Mutating an antibody Fv against a Kocuria DUF3168 protein

The target is a DUF3168 domain-containing protein from Kocuria, possibly a single domain of it: MIPPARRRALTEAVFVEALTTAGMTAGVKRPATFPNSPEFLVLFLNGGDHQNLVTETSTVEVEAWARTKTAALQLMHKATNTLEAASFTRGLREVQEERPPVALDTGVDGWFRYTTGVTAQQRTR

The starting Fv, numbered sequentially along each chain, is: VH: QVQLQQSGAELVKPGASVKLSCKASGYTYTSIRMQWVKQRPGQGLEWIGEINSYYLLTNYNQKFKGKATLTVDTSSSTAYMQLSSLTSEDSAVYYCANLRNMILYWGQGTTLTVSS VL: DVVMTQTPLSLPVSLGDQASISCRSSQSLLDLFGYTFFHWYLQKPGQSPKLLIYKVSDRFSGVPDRFSGSGSGTDFTLKISRVEAEDLGVYFCSQVDPDTVTFGGGTKLEIK

All structures and outcomes here are computed predictions, and no affinity has been measured.

The first candidate combines VH p.Tyr55Ala and VL p.Phe37Val. In the starting design, our initial reference, VH Tyr55 (CDR-H2) lies against target Leu73, Met76, His77, Glu97 and Pro101 and hydrogen-bonds to Thr80 and Glu97. VL Phe37 (CDR-L1) rests on target Ala85. Predicted affinity sinks far below the reference. No reliable binding mode emerges. Alanine has neither tyrosine's ring nor its hydroxyl, a plausible cause, although the smaller valine may contribute.

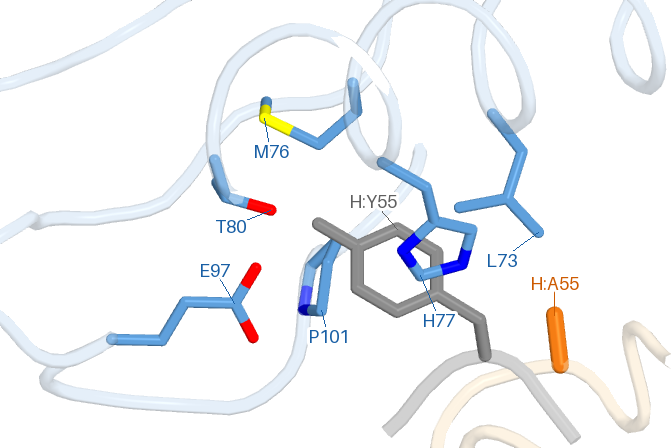
VH p.Tyr55Ala near target Leu73, His77, Thr80 and Glu97, with the old side chain gray, the new one orange and target residues blue. Here and below, any dashes link polar atoms that lie close in one sampled model; the discussion ignores those that don't recur across predictions.

Next come VH p.Tyr29Thr, VH p.Leu99Ile and VL p.Leu32Val. VH Tyr29 has no persistent target contact, VH Leu99 grazes target Glu84, and VL Leu32 brushes target Thr21 and Ala22. Benchmarked against the reference, this candidate ranks lower for predicted binding. Val32 settles against target Thr21, while Thr29 and Ile99 are as uninvolved as their predecessors. Elsewhere, packing is lost at target Glu84, Phe88 and Glu94, so these peripheral changes may shift neighbouring loops.

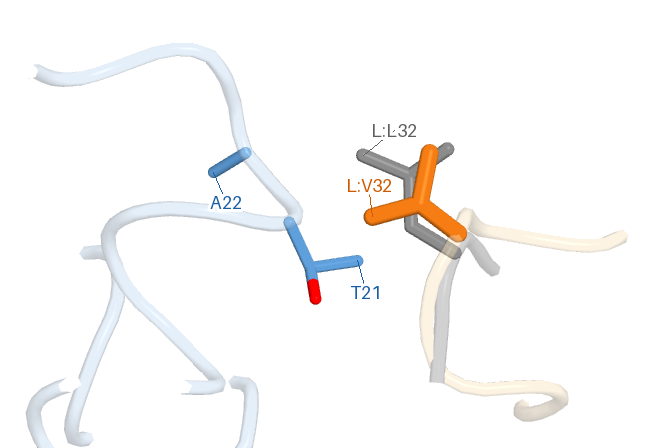
VL p.Leu32Val beside target Thr21 and Ala22.

VH p.Tyr54Trp is paired with VL p.Leu32Phe. VH Tyr54 covers target Glu97, Arg99, Pro100 and Pro101, while VL Leu32 only skims Thr21 and Ala22. This candidate is predicted to bind better and becomes the reference, with both mutations carried forward. Trp54 trades target Pro101 for Glu98, and Phe32 lies along the target helix at Glu17 and Thr21. VL Phe33 leaves target Thr21 and gains Val14 and Thr89, and VH Asn101 loses a backbone hydrogen bond to target Glu84. Larger rings probably cover these surfaces more fully, but their separate contributions are unknown.

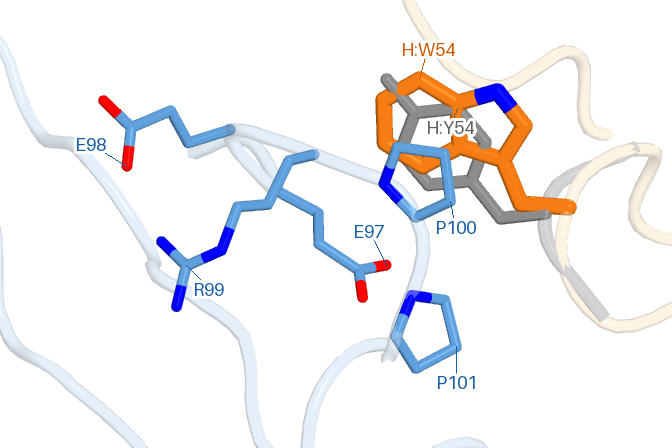
VH p.Tyr54Trp with the target stretch from Glu97 to Pro101.

In CDR-L1, VL p.Phe32Arg and VL p.Phe37Thr replace the rings resting on target Glu17 and Thr21 and on Ala85, respectively. Affinity probably falls well below the reference. Arg32 hydrogen-bonds to the backbone of target Thr21 and Ala22, but Thr37 finds no lasting partner, and VH Asn52 and Leu57 lose packing on the target helix bearing Leu73 and His77. The new polar contacts apparently fail to repay the lost nonpolar ones.

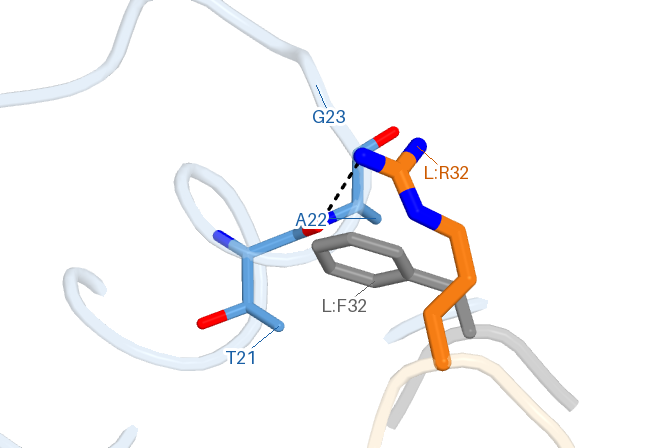
VL p.Phe32Arg near target Thr21, Ala22 and Gly23, with the old binder overlaid on the new pose.

Another candidate joins VH p.Tyr29Ser to the reversions VH p.Trp54Tyr and VL p.Phe32Leu. VH Tyr29 now skims target Glu98 to Pro100, VH Trp54 covers Glu97 to Pro100, and VL Phe32 meets Glu17 and Thr21. Set against the reference, it ranks much lower for predicted binding. Ser29 only grazes target Glu98, Tyr54 gives up that residue, Leu32 loses Glu17, and VL Phe33 releases Val14 and Thr89. This fits the earlier gain from the larger rings, though the serine's effect cannot be separated.

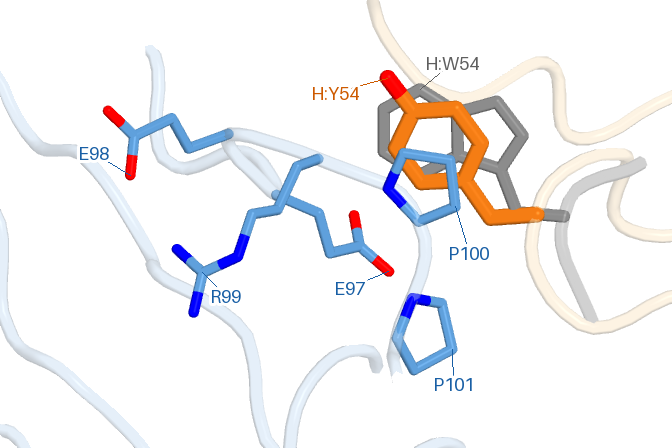
VH p.Trp54Tyr alongside target Glu97 to Pro101.

VH p.Leu57Ile and VL p.Phe33Tyr are both chemically conservative. VH Leu57 touches target Leu73, Gln74 and His77, and VL Phe33 sits among target Val14, Ala18, Ala86 and Thr89. The model expects weaker binding than for the reference. Ile57 loses target Leu73. Tyr33 hydrogen-bonds to the backbone of target Ala18 and touches Glu17 and Thr89, but leaves Val14 and Ala86. The hydroxyl may pull the ring out of a largely nonpolar niche.

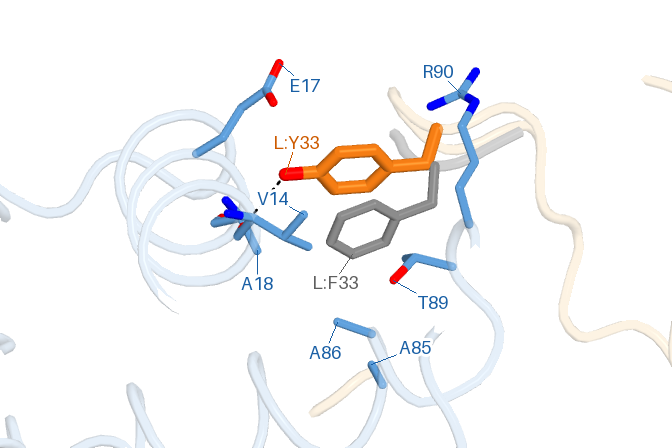
VL p.Phe33Tyr among target Val14, Glu17, Ala18, Ala86 and Thr89.

Now VH p.Ser31Lys, VH p.Tyr55Leu and VL p.Asp31Glu go in together. VH Ser31 and VL Asp31 lightly touch target Glu84 and Ala85, respectively, while VH Tyr55 packs around target His77 and hydrogen-bonds to Thr80 and Glu97. Affinity likely drops below the reference. Lys31 forms salt bridges with target Glu84 and Glu97, and VL Glu31 makes no stable contact. Leu55 keeps target Leu73, His77 and Pro101 but loses Met76 and the hydrogen bonds. Those losses, with others in VL, may outweigh the added charge pairing.

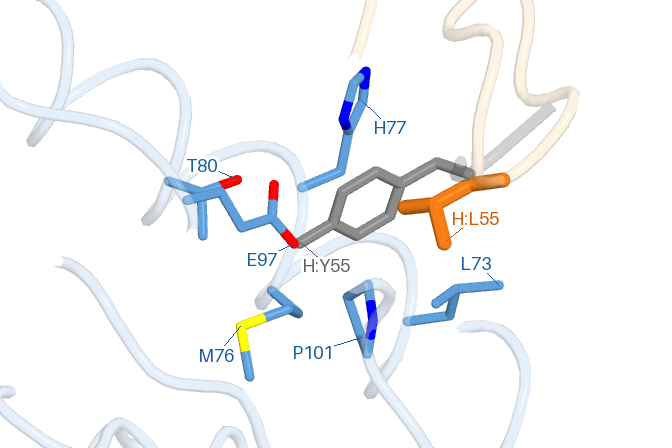
VH p.Tyr55Leu near target Leu73, Met76, His77, Thr80 and Glu97.

The next candidate carries VH p.Leu57His, VL p.Phe33Tyr and VL p.Asp99Thr. VH Leu57 lies on target Leu73, Gln74 and His77, VL Phe33 occupies the niche by Val14 and Ala86, and VL Asp99 (CDR-L3) hydrogen-bonds to Asn81. Compared with the reference, its predicted binding ranks far lower. The model cannot place it with confidence. Added polarity at two packing positions could be responsible, as could losing the aspartate.

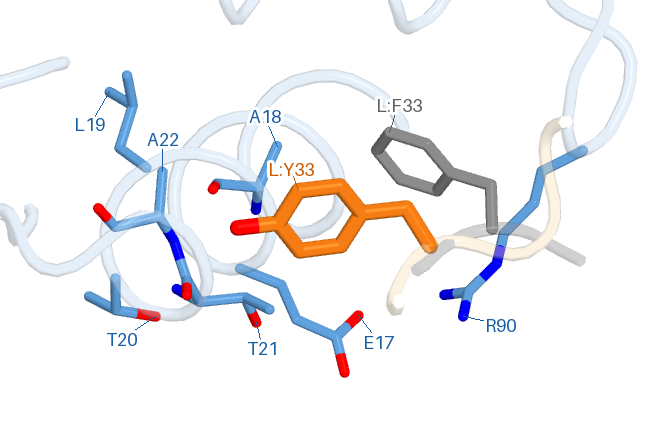
VL p.Phe33Tyr near target Glu17 to Ala22 and Arg90, with the variant overlaid on the earlier design's pose.

VH p.Arg33Lys, VH p.Leu57Lys and VL p.Phe37Trp alter, in turn, a salt bridge to target Glu84, packing against Leu73, Gln74 and His77, and a contact with Ala85. The prediction here is much weaker binding. No dependable complex is modelled. Lysine keeps arginine's charge but not its reach or geometry, a charge at VH 57 may suit target Leu73 poorly, and tryptophan may crowd Ala85.

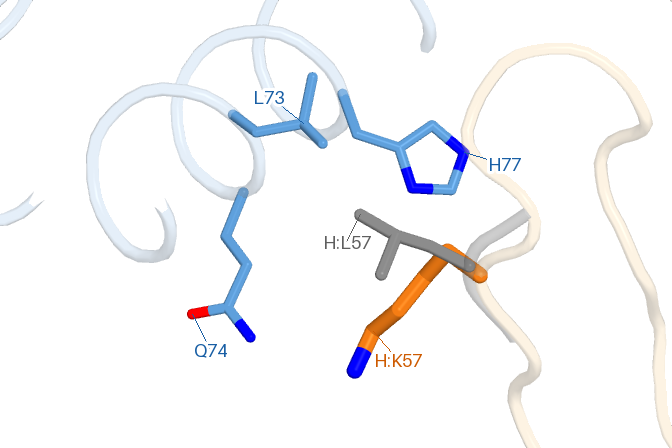
VH p.Leu57Lys beside target Leu73, Gln74 and His77.

VH p.Tyr55Trp, VL p.Phe32Tyr and VL p.Asp99Tyr each add bulk. VH Tyr55 links the target's His77 helix to Glu97, VL Phe32 rests on target Glu17 and Thr21, and VL Asp99 bonds to target Asn81. Expected affinity ends up far beneath the reference. With the binding mode uncertain, contacts cannot explain this, though tryptophan is unlikely to reproduce the bonds of Tyr55's hydroxyl.

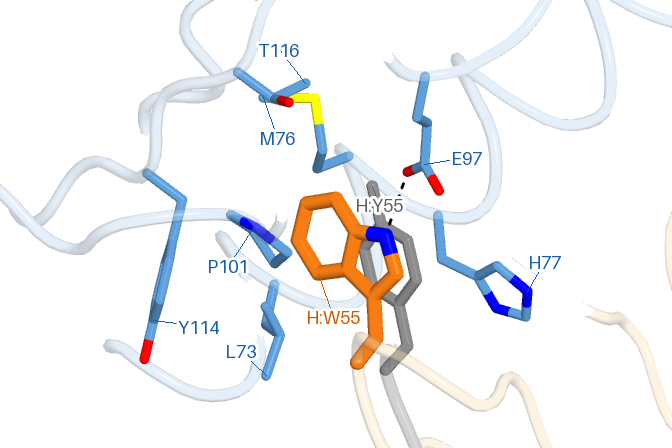
VH p.Tyr55Trp near target Met76, His77, Glu97, Tyr114 and Thr116.

A further candidate combines VH p.Asn101Leu, VL p.Phe32Trp and VL p.Lys55Met. VH Asn101 (CDR-H3) and VL Lys55 (CDR-L2) both touch target Phe88, and VL Phe32 contacts Glu17 and Thr21. Next to the reference, it ranks much lower for modelled binding. It yields no trustworthy pose, so the cause stays open. Surrounding target Phe88 with more hydrophobic residues does not help in this combination.

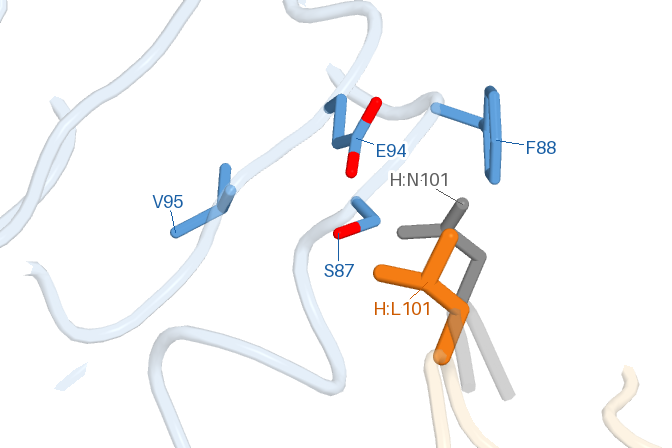
VH p.Asn101Leu near target Ser87, Phe88, Glu94 and Val95.

VH p.Met102Ile, VL p.Phe32Leu and VL p.Val96Ile keep all three positions nonpolar. VH Met102 meets target Ala85, VL Phe32 meets Glu17 and Thr21, and VL Val96 has no regular target partner. This Fv is expected to bind far more weakly than the reference. Its placement is unresolved. Leucine at VL 32 is compatible with a pose in earlier designs, so the isoleucines may be involved, perhaps through crowding between the CDR3 loops.

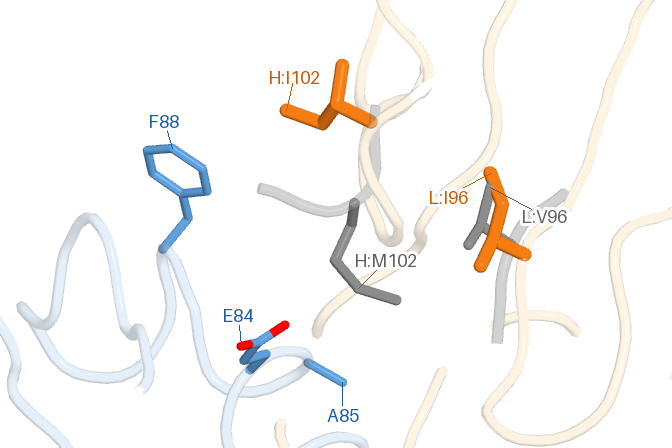
VH p.Met102Ile and VL p.Val96Ile near target Glu84, Ala85 and Phe88, with the variant overlaid on the earlier design's pose.

VH p.Tyr55Trp is tried with VH p.Asn101Tyr. Tyr55 supplies packing around target His77 and hydrogen bonds to Thr80 and Glu97, while Asn101 touches target Phe88. Affinity probably lands far below the reference. The model settles on no convincing arrangement. Either larger residue could be hard to accommodate, and every replacement of VH Tyr55 so far accompanies a predicted loss.

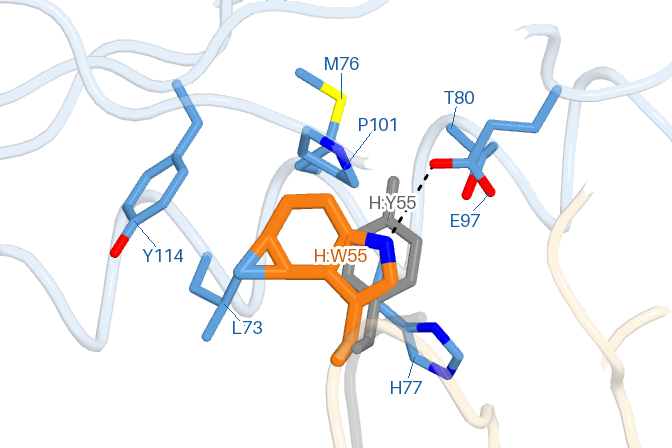
VH p.Tyr55Trp among target Leu73, His77, Thr80, Glu97 and Tyr114.

The next set is VH p.Tyr29Ser, VL p.Tyr35Asn and VL p.Phe38Leu. VH Tyr29 skims target Glu98 to Pro100, VL Tyr35 lies against target Phe88, and VL Phe38 makes no sustained target contact. Benchmarked against the reference, this candidate ranks higher for predicted binding and replaces it, keeping all three mutations. Asn35 hydrogen-bonds to target Thr89 and the backbone of Ala85 and Ser87, and VL Phe33 gains Ala85. Ser29 only brushes the target, and Leu38 stays clear of it. A compact amide plausibly suits the exposed backbone where the target helix ends, although no candidate isolates it. Ser29's presence here also points to the reversions as the likelier cause of the earlier loss.

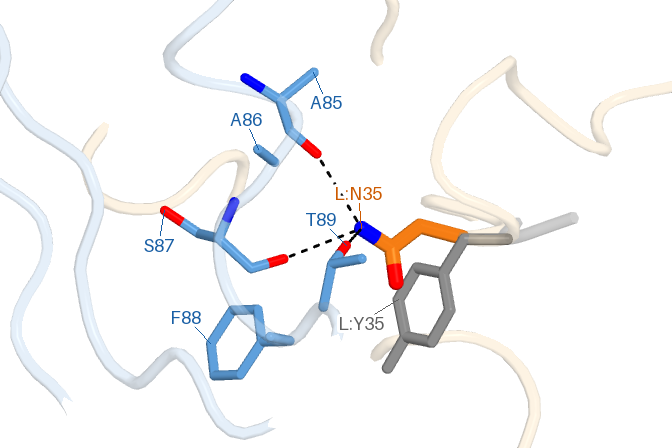
VL p.Tyr35Asn with target Ala85 to Thr89.

This candidate is the best overall, with a confidently modelled interface and predicted binding far better than the start. It carries VH p.Tyr29Ser and p.Tyr54Trp, and VL p.Leu32Phe, p.Tyr35Asn and p.Phe38Leu.

Its sequence is: VH: QVQLQQSGAELVKPGASVKLSCKASGYTSTSIRMQWVKQRPGQGLEWIGEINSWYLLTNYNQKFKGKATLTVDTSSSTAYMQLSSLTSEDSAVYYCANLRNMILYWGQGTTLTVSS VL: DVVMTQTPLSLPVSLGDQASISCRSSQSLLDFFGNTFLHWYLQKPGQSPKLLIYKVSDRFSGVPDRFSGSGSGTDFTLKISRVEAEDLGVYFCSQVDPDTVTFGGGTKLEIK

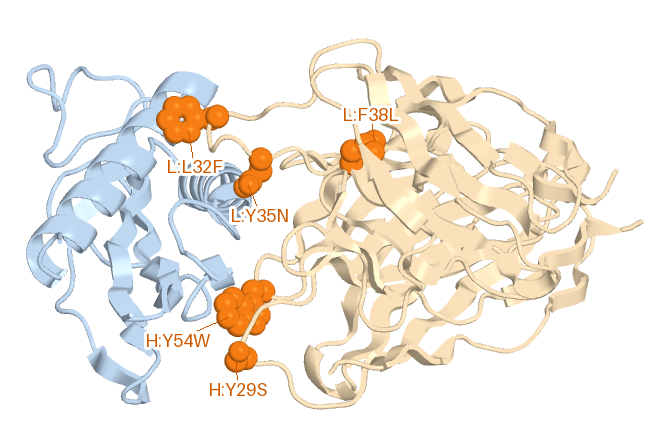
The final complex, with the target pale blue, the binder pale orange and side chains that differ from the start as orange spheres.

For this target, the predictions favor a CDR-H2 with tryptophan at VH 54 over target Glu97 to Pro100, tyrosine at VH 55 bonding to Thr80 and Glu97, and leucine at VH 57 against Leu73 and His77. In CDR-L1 they favor phenylalanine at VL 32, 33 and 37, covering the helical surface around target Val14, Ala18, Thr21 and Ala85, with a small polar amide at VL 35. The best design also retains salt bridges from VH Arg33 to target Glu84 and VH Arg100 to Glu94, along with VL Asp99's hydrogen bond to target Asn81.

The predictions discourage replacing VH Tyr55, shrinking or enlarging VL Phe37, adding polarity at VH 57 or at VL 32 and 33, and putting larger hydrophobic residues at VH 101. Every candidate changes several residues at once, so these position-by-position preferences remain inferences.